# An antibody Fv against a Neiella antitoxin

Our target is an antitoxin from Neiella with an Xre/MbcA/ParS-like toxin-binding domain, and the sequence may cover just one domain: MDHYKSIFELARKVLGDRRLAESWMTTKLASLNNQTPEELLKSSANGHKELEGYLSNMLDVMCGAK

Our starting design is an antibody Fv, with VH and VL each numbered sequentially: VH: QVQLVQSGAEVKKPGSSVKVSCKASGGSINKFAISWVRQAPGQGLEWMGWILPIPGLANYAQKFQGRVIITADESSNTAYMELNSLKSEDTAVYYCAKQDVAIYDGTLYPWRGHLDIWGQGTMVTVSS VL: DIVLTQTPLSLPVSLGDQASISCRSSQSLVDDYGIRLLHWYLQKPGQSPKLLIYKASNRASGVPDRFSGSGSGTDFTLKISRVEAEDLGVYFCSQSLGSPPHTFGAGTKLELK

Predicted complex (target, then binder):
């Protein structure tokens, strides 16, 4: 239950924008078998941990572009 | 060095739609944002929106909200801009541009980057 | 939205002249990290715009040192110490502080007298 709020706040910090975090929570992602982050949190006991890894990887990819 | 190559010129009737492609080479579109900017004949530059290809998040200028759809296809390294319900006022050259992403303290600021590499432009003419 | 006002809109010069272009913003372009989010682009006739100066004063790759940018807050200036023929075209300032939209000045046409 608190996992949604925790992941949302992490996404908001990583993406620097509340609206981008909201959009990300509801975006179907191929790396999540076409589930949204919101759906993954409901369907998987380890969904929280997978999403933290996803956000960390997003930063790693974007840092390399710089 | 990243390069952006856009699809060719188009002539459209009012009420129709156009979809312009922007193919990147020399780098993955996953590593930067793509902005779309248009320029009507003899006019200045007008920002339309941008996309962050991972995870495919797009934002649009208010003027175009509801008429523009910006997407990216990672497998083809190509971004797209679709503008619907075309009017004669939409006659313009449409540019895609690589947008650097600002990063401070582990936070991305995708909109704070400048436009460092531009495509060659795509002329879209809307006439009856 | 942040409004950028460029002056002059047309700047006739002779080759070798110094040129100066002003960009004024409706609000400060300094972000919470002290970064000045004002950029300059040059559009030569028949070409797409090219990045010239980013973050107020940094020259893009390949831009000669006769181009310099300065300013802070709401007032920014682009200077060309000795105008060459390849410098002719339209100069635009742009800001990237607003979330999400960019805005552009109306442009300054640098042209021969």
């Amino acid at each position: 239950m608190d996992h949604y709020k925790s992941i949302f706040e992490l996404a908001r910090k990583v993406l620097g924008d509340r609206r981008l975090a909201e959009s990300w929570m509801t975006t179907k992602l191929a790396s999540l078998n076409n589930q949204t982050p919101e759906e993954l949190l409901k369907s998987s006991a380890n969904g929280h941990k997978e999403l933290e890894g996803y956000l960390s990887n997003m930063l790693d990819v974007m840092c390399g572009a710089k | 060095q990243v390069q952006l190559v856009q699809s060719g010129a188009e002539v459209k009737k009012p009420g129709s739609s156009v979809k312009v492609s922007c193919k990147a080479s020399g780098g993955s579109i996953n590593k930067f944002a793509i902005s779309w900017v248009r320029q009507a004949p003899g006019q200045g530059l007008e920002w339309m929106g941008w996309i962050l290809p991972i995870p495919g998040l797009a934002n649009y200028a208010q003027k175009f909200q509801g008429r523009v759809i910006i997407t990216a296809d990672e497998s083809s390294n190509t971004a797209y801009m679709e503008l619907n319900s075309l009017k004669s006022e939409d006659t313009a050259v449409y540019y895609c541009a690589k947008q650097d992403v600002a990063i401070y303290d582990g936070t991305l600021y995708p909109w704070r980057g400048h436009l460092d590499i531009w495509g060659q432009g795509t002329m879209v003419t809307v006439s009856s | 939205d942040i409004v950028l006002t460029q002056t002059p809109l047309s700047l006739p010069v002779s080759l070798g002249d110094q040129a100066s272009i002003s960009c004024r913003s409706s609000q400060s372009l300094v972000d919470d990290y002290g970064i000045r989010l004002l950029h300059w682009y040059l559009q030569k006739p028949g070409q797409s715009p090219k990045l010239l100066i980013y973050k107020a004063s940094n020259r893009a790759s390949g831009v000669p040192d006769r181009f310099s940018g300065s300013g802070s807050g709401t007032d920014f200036t682009l200077k060309i110490s000795r105008v060459e023929a390849e410098d002719l075209g339209v100069y635009f300032c742009s800001q990237s502080l607003g979330s999400p939209p960019h805005t552009f000045g109306a442009g300054t046409k640098l042209e021969l007298k």

The site is largely helical and hydrophobic. CDR-H2 of VH lies against target Leu20, Ser23, Trp24, Met58 and Met62. CDR-H3 shares much of that surface and reaches the target stretch from Lys13 to Asp17.

Every structure and effect here is predicted, and none comes from a binding measurement. At each step we compare a swap with the best design so far, which we call the reference.

## The VL edge and the CDR-H3 tip

We begin with VL Ser99→Ala, and the predicted outcome for engagement of the target is essentially no change. The serine only grazes target Arg19. The model cannot place the alanine variant reliably, so its contacts are uncertain, and we keep the reference.

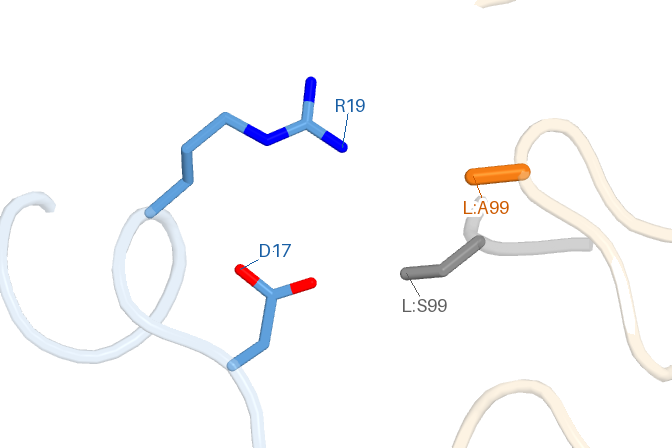
VL Ser99→Ala, laid onto the earlier design's pose near target Asp17 and Arg19, with the old side chain gray, the new one orange and target residues blue. The close-ups each come from a single predicted structure, whose polar contacts are dashed; the discussion ignores those that don't recur across predictions.

For VL Ser99→Gly, the model expects binding to hold. Glycine still brushes target Arg19, though VH Leu108 loses touch with target Met58. The serine side chain seems to contribute little, but we have no reason to replace it.

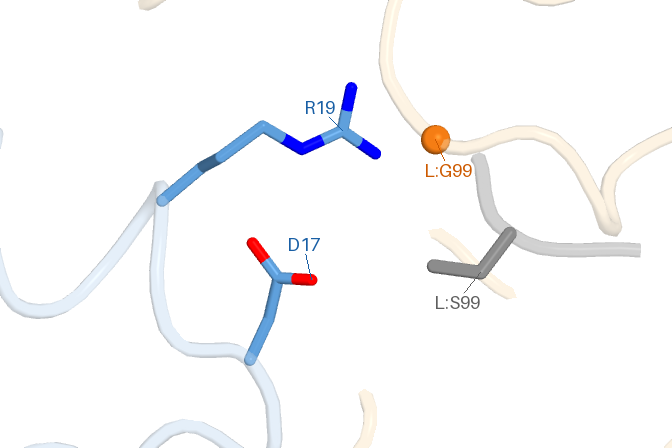
VL Ser99→Gly beside target Asp17 and Arg19.

Carrying VH Leu108→Arg, the modelled complex appears less stable than the reference. The leucine nestles among target Val14, Met58, Leu59 and Met62, with a backbone-to-backbone hydrogen bond to Val14. Arginine yields no trustworthy pose, but a charge is probably unwelcome in so oily a pocket.

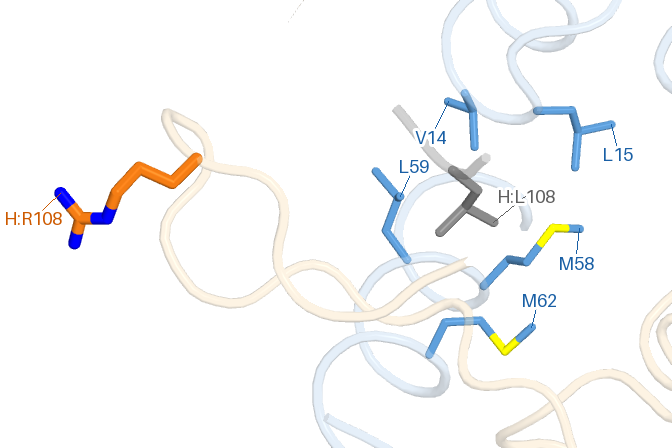
VH Leu108→Arg, laid onto the earlier design's pose, with target Val14, Leu15, Met58, Leu59 and Met62.

The predicted outcome of VH Thr107→Asp is a loss. Threonine rests against target Lys13 and hydrogen-bonds to its backbone. You might expect aspartate to pair with the lysine, yet its placement is uncertain. One likely cost is the hydroxyl, since aspartate normally cannot donate a hydrogen bond to a backbone carbonyl.

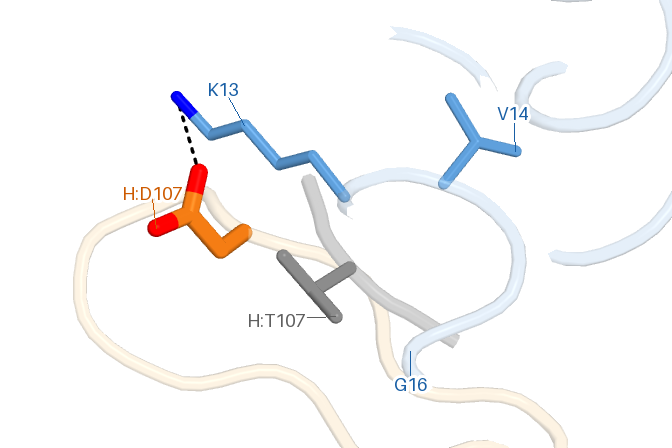
VH Thr107→Asp with target Lys13, Val14 and Gly16.

For VL Gly98→Gln, the model expects binding to rise sharply, and this becomes our reference. Neither residue keeps any steady contact with the target, so the changes show up in VH. The Asp105 backbone and the Thr107 side chain gain hydrogen bonds to target Lys13. VH Leu57 reaches target Leu15, while VH Ile54 lets go of target Met58. Glutamine may steady CDR-L3 and the VH loops beside it, though the contacts cannot establish that.

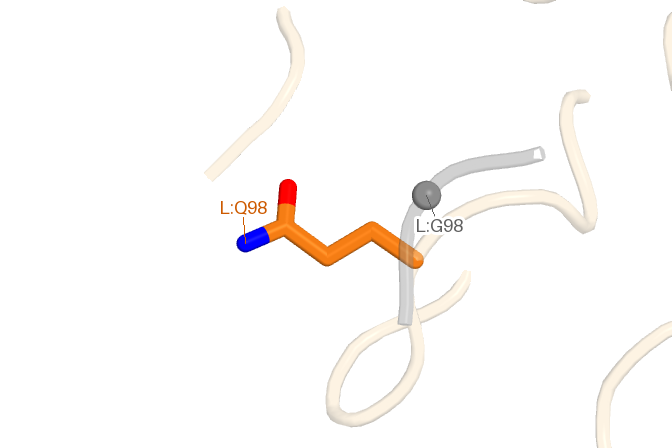
VL Gly98→Gln, with no target residue close enough to be drawn.

## CDR-H1 and CDR-H2 along the methionine face

With VH Leu52→Phe, the predicted complex appears far less stable than the reference. Leucine sits against target Met62, while the phenylalanine variant finds no dependable pose. Both are hydrophobic, so I suspect shape: a broad, rigid ring may not fit here.

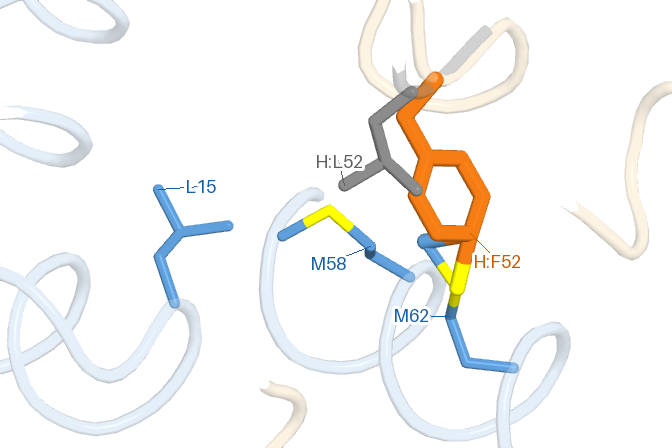
VH Leu52→Phe with target Leu15, Met58 and Met62.

The computed outcome of VH Phe32→Leu is a large loss. Phenylalanine makes only glancing contact with target Met62, and the leucine variant cannot be placed with confidence. So light a contact does not explain the drop. Perhaps the ring supports the binding loops from within.

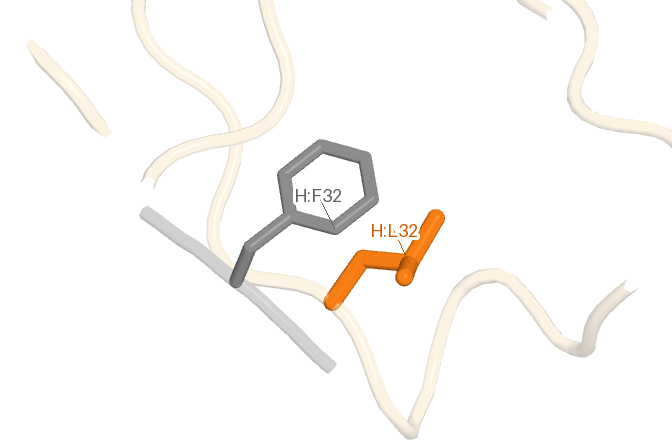
VH Phe32→Leu, with no target residue near enough to show.

For VH Pro55→Val, the model expects binding to fall steeply. Proline lies against target Trp24, Tyr54 and Met58, and valine loses the tyrosine. Elsewhere, VH Ile54 picks up target Met58 and Val61, and VH Leu108 gains a backbone hydrogen bond to target Gly16. But VH Leu52 leaves target Met62, VH Leu57 leaves target Leu15, and VH Asp105 loses its bond to target Lys13. Valine's branch may be forcing the loop into a poorer seat.

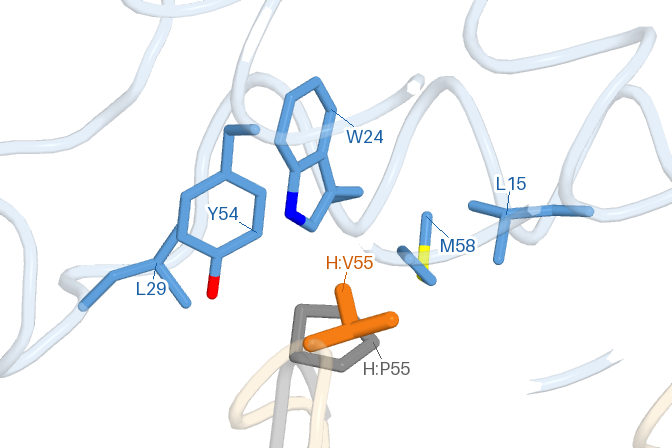
VH Pro55→Val with target Leu15, Trp24, Leu29, Tyr54 and Met58.

Carrying VH Lys31→Arg, the modelled complex appears about as stable as the reference. Both side chains skim target Val61 and Met62, with a faint contact shifting from target Lys66 to Gly64. One long positive residue seems as good as another at this rim, and we keep lysine.

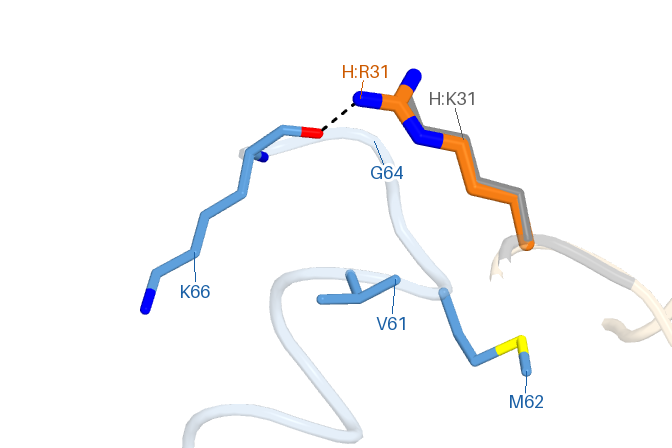
VH Lys31→Arg with target Val61, Met62, Gly64 and Lys66.

The predicted outcome of VH Pro55→Ala is an improvement, and we carry it forward alongside VL Gln98. Alanine gives up target Trp24 and Tyr54, keeping only Met58. Now look at its neighbor: VH Ile54 settles onto target Met58 and Val61, and its backbone hydrogen-bonds to target Tyr54. My reading is that a small, unbranched side chain lets the loop draw closer without the disruption we saw with valine.

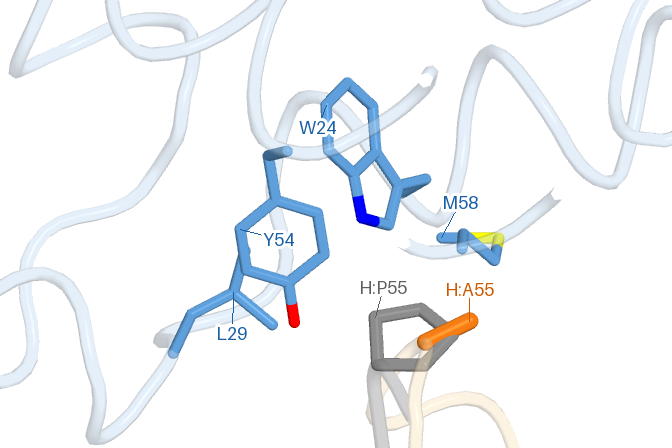
VH Pro55→Ala with target Trp24, Leu29, Tyr54 and Met58.

## Around target Lys13 and Trp24

For VH Asp105→Glu, the model expects binding to hold. Both residues hydrogen-bond to target Lys13 through their backbone, which plausibly explains why a longer side chain adds nothing. Aspartate stays.

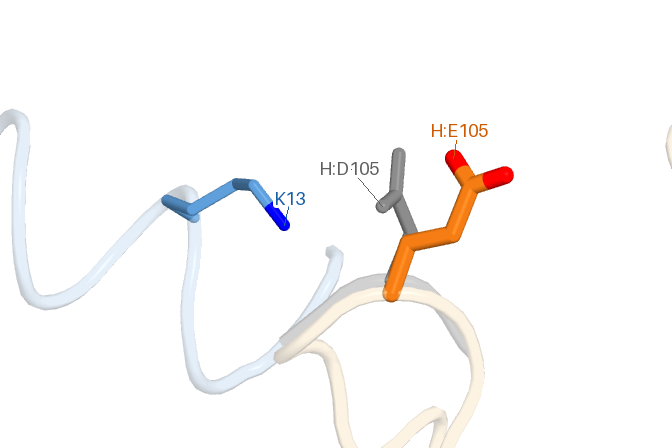
VH Asp105→Glu beside target Lys13.

With VH Ala55→Ser, the predicted complex appears about as stable as the reference. Serine keeps the contact with target Met58 and adds a hydrogen bond from its backbone to target Trp24. That bond brings no clear benefit, so alanine stays, but the tie fits a preference for small residues.

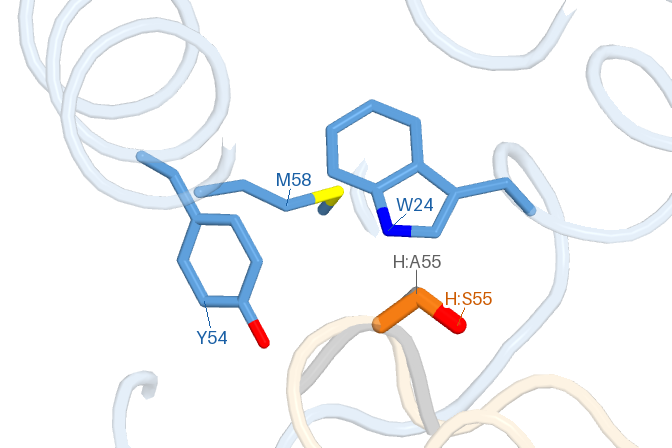
VH Ala55→Ser with target Trp24, Tyr54 and Met58.

The computed outcome of VH Asp105→Thr is no real change. The backbone hydrogen bond to target Lys13 fades to a light touch, and the negative charge goes too. Apparently neither is essential, and the reference stands.

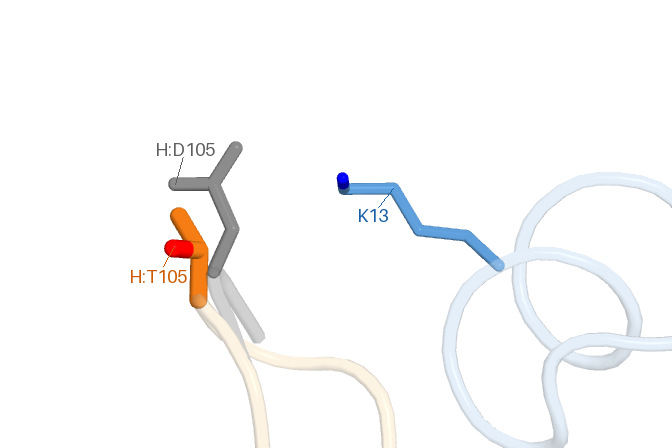
VH Asp105→Thr beside target Lys13.

For VH Gly106→Asp, binding is expected to stay level. Glycine brushes target Lys13, Val14 and Leu59, whereas aspartate hydrogen-bonds to Lys13 through its backbone. Polar contacts here may gain little because they compete with water. We keep glycine.

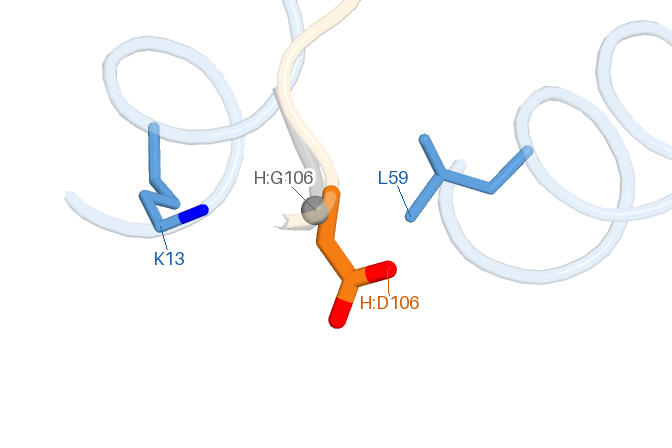
VH Gly106→Asp with target Lys13 and Leu59.

## The Leu15 and Leu20 patch and its borders

Carrying VH Leu57→Gly, the modelled complex appears far less stable than the reference. Leucine covers target Leu15, Leu20, Ser23 and Trp24, and glycine only just reaches Ser23. Removing the side chain presumably leaves this hydrophobic patch unfilled.

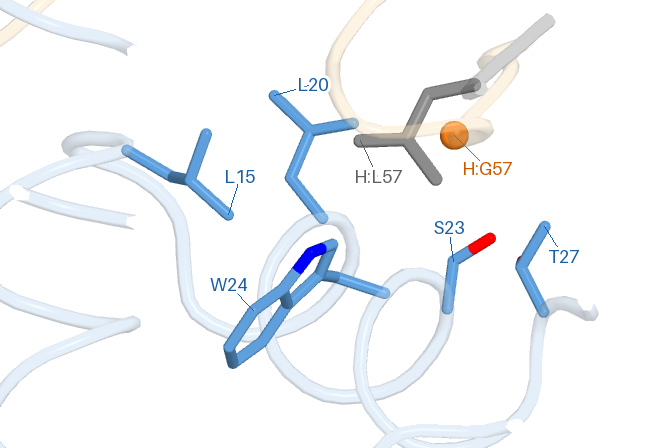
VH Leu57→Gly with target Leu15, Leu20, Ser23, Trp24 and Thr27.

The predicted outcome of VH Leu57→Phe is about even. The ring covers the same target residues, suggesting that either bulky hydrophobe will do. VH Asn59 gains target Leu20, and VH Leu108 adds backbone hydrogen bonds to target Lys13 and Gly16. In exchange, VH Ile54 and Asp105 lose their hydrogen bonds, and VH Ile103 leaves target Met62. Leucine stays.

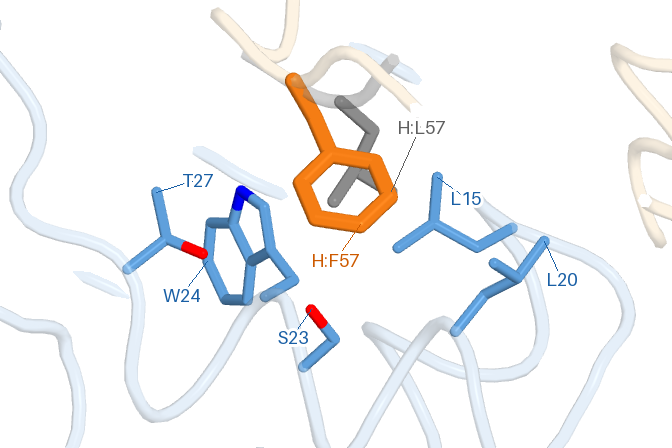
VH Leu57→Phe with target Leu15, Leu20, Ser23, Trp24 and Thr27.

For VH Tyr109→Gly, the model expects binding to fall. Tyrosine lies against target Gly16, and glycine holds no lasting contact. VH Ile103 also slips off target Met62, and VH Asp105 loses its bond to target Lys13, so the added flexibility may loosen CDR-H3 more widely.

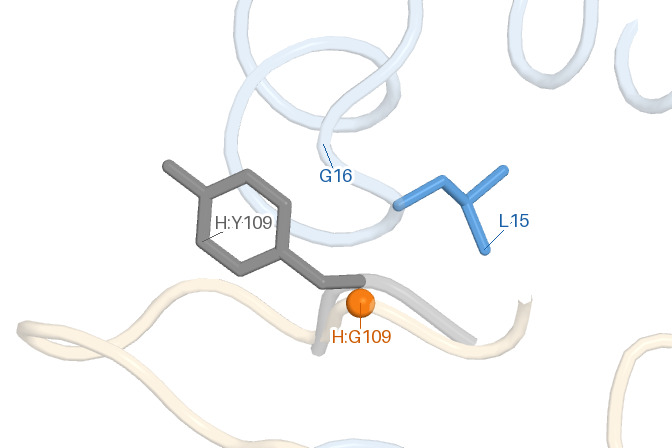
VH Tyr109→Gly with target Leu15 and Gly16.

With VH Leu52→Tyr, the predicted complex appears much less stable than the reference. Tyrosine meets target Leu15 instead of Met62. New hydrogen bonds link VH Lys31 to target Val61, and VH Leu108 to target Lys13 and Gly16. However, VH Trp50 loses target Leu20, VH Ala55 loses target Met58, and VH Ile54 loses its bond to target Tyr54. As with phenylalanine, the ring seems too bulky, here unseating CDR-H2.

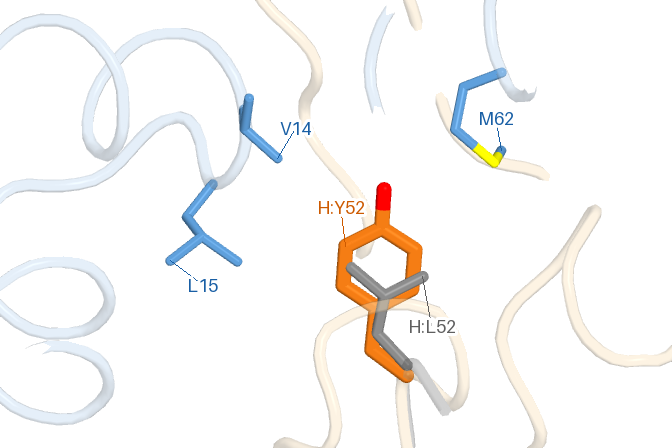
VH Leu52→Tyr with target Val14, Leu15 and Met62.

## What this target wants

The best design overall combines VL Gly98→Gln with VH Pro55→Ala. Its interface is modelled with confidence, and it is predicted to bind far better than the start: VH: QVQLVQSGAEVKKPGSSVKVSCKASGGSINKFAISWVRQAPGQGLEWMGWILPIAGLANYAQKFQGRVIITADESSNTAYMELNSLKSEDTAVYYCAKQDVAIYDGTLYPWRGHLDIWGQGTMVTVSS VL: DIVLTQTPLSLPVSLGDQASISCRSSQSLVDDYGIRLLHWYLQKPGQSPKLLIYKASNRASGVPDRFSGSGSGTDFTLKISRVEAEDLGVYFCSQSLQSPPHTFGAGTKLELK

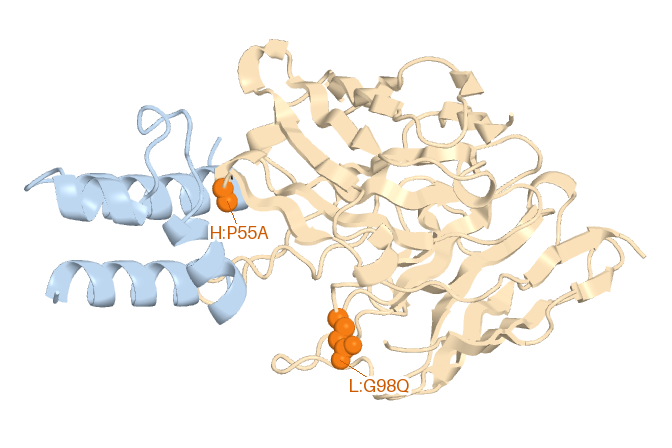
The whole final complex, with the target pale blue, the binder pale orange and side chains that differ from the start as orange spheres.

The predictions favor close hydrophobic packing by VH. That means leucine at 108 in the pocket formed by target Val14, Met58, Leu59 and Met62, leucine at 52 against target Met62, and leucine or phenylalanine at 57 over target Leu15, Leu20 and Trp24. At VH 55 they favor a small residue, alanine or serine. VH Trp50, Ile54, Val101, Ile103, Pro110 and Trp111 complete the surface, though we never vary them.

Around that core, the model prefers VH Thr107 hydrogen-bonding to target Lys13 and VH Tyr109 over target Gly16. It also prefers VH Phe32 and VL Gln98, which probably act indirectly. VH 31, 105 and 106 and VL 99 tolerate the swaps we try, with no predicted gain.

The predictions argue against aromatic rings at VH 52, valine at 55, aspartate at 107, arginine at 108, and glycine at 57 or 109. On this target, a new hydrogen bond is not expected to make up for lost hydrophobic fit.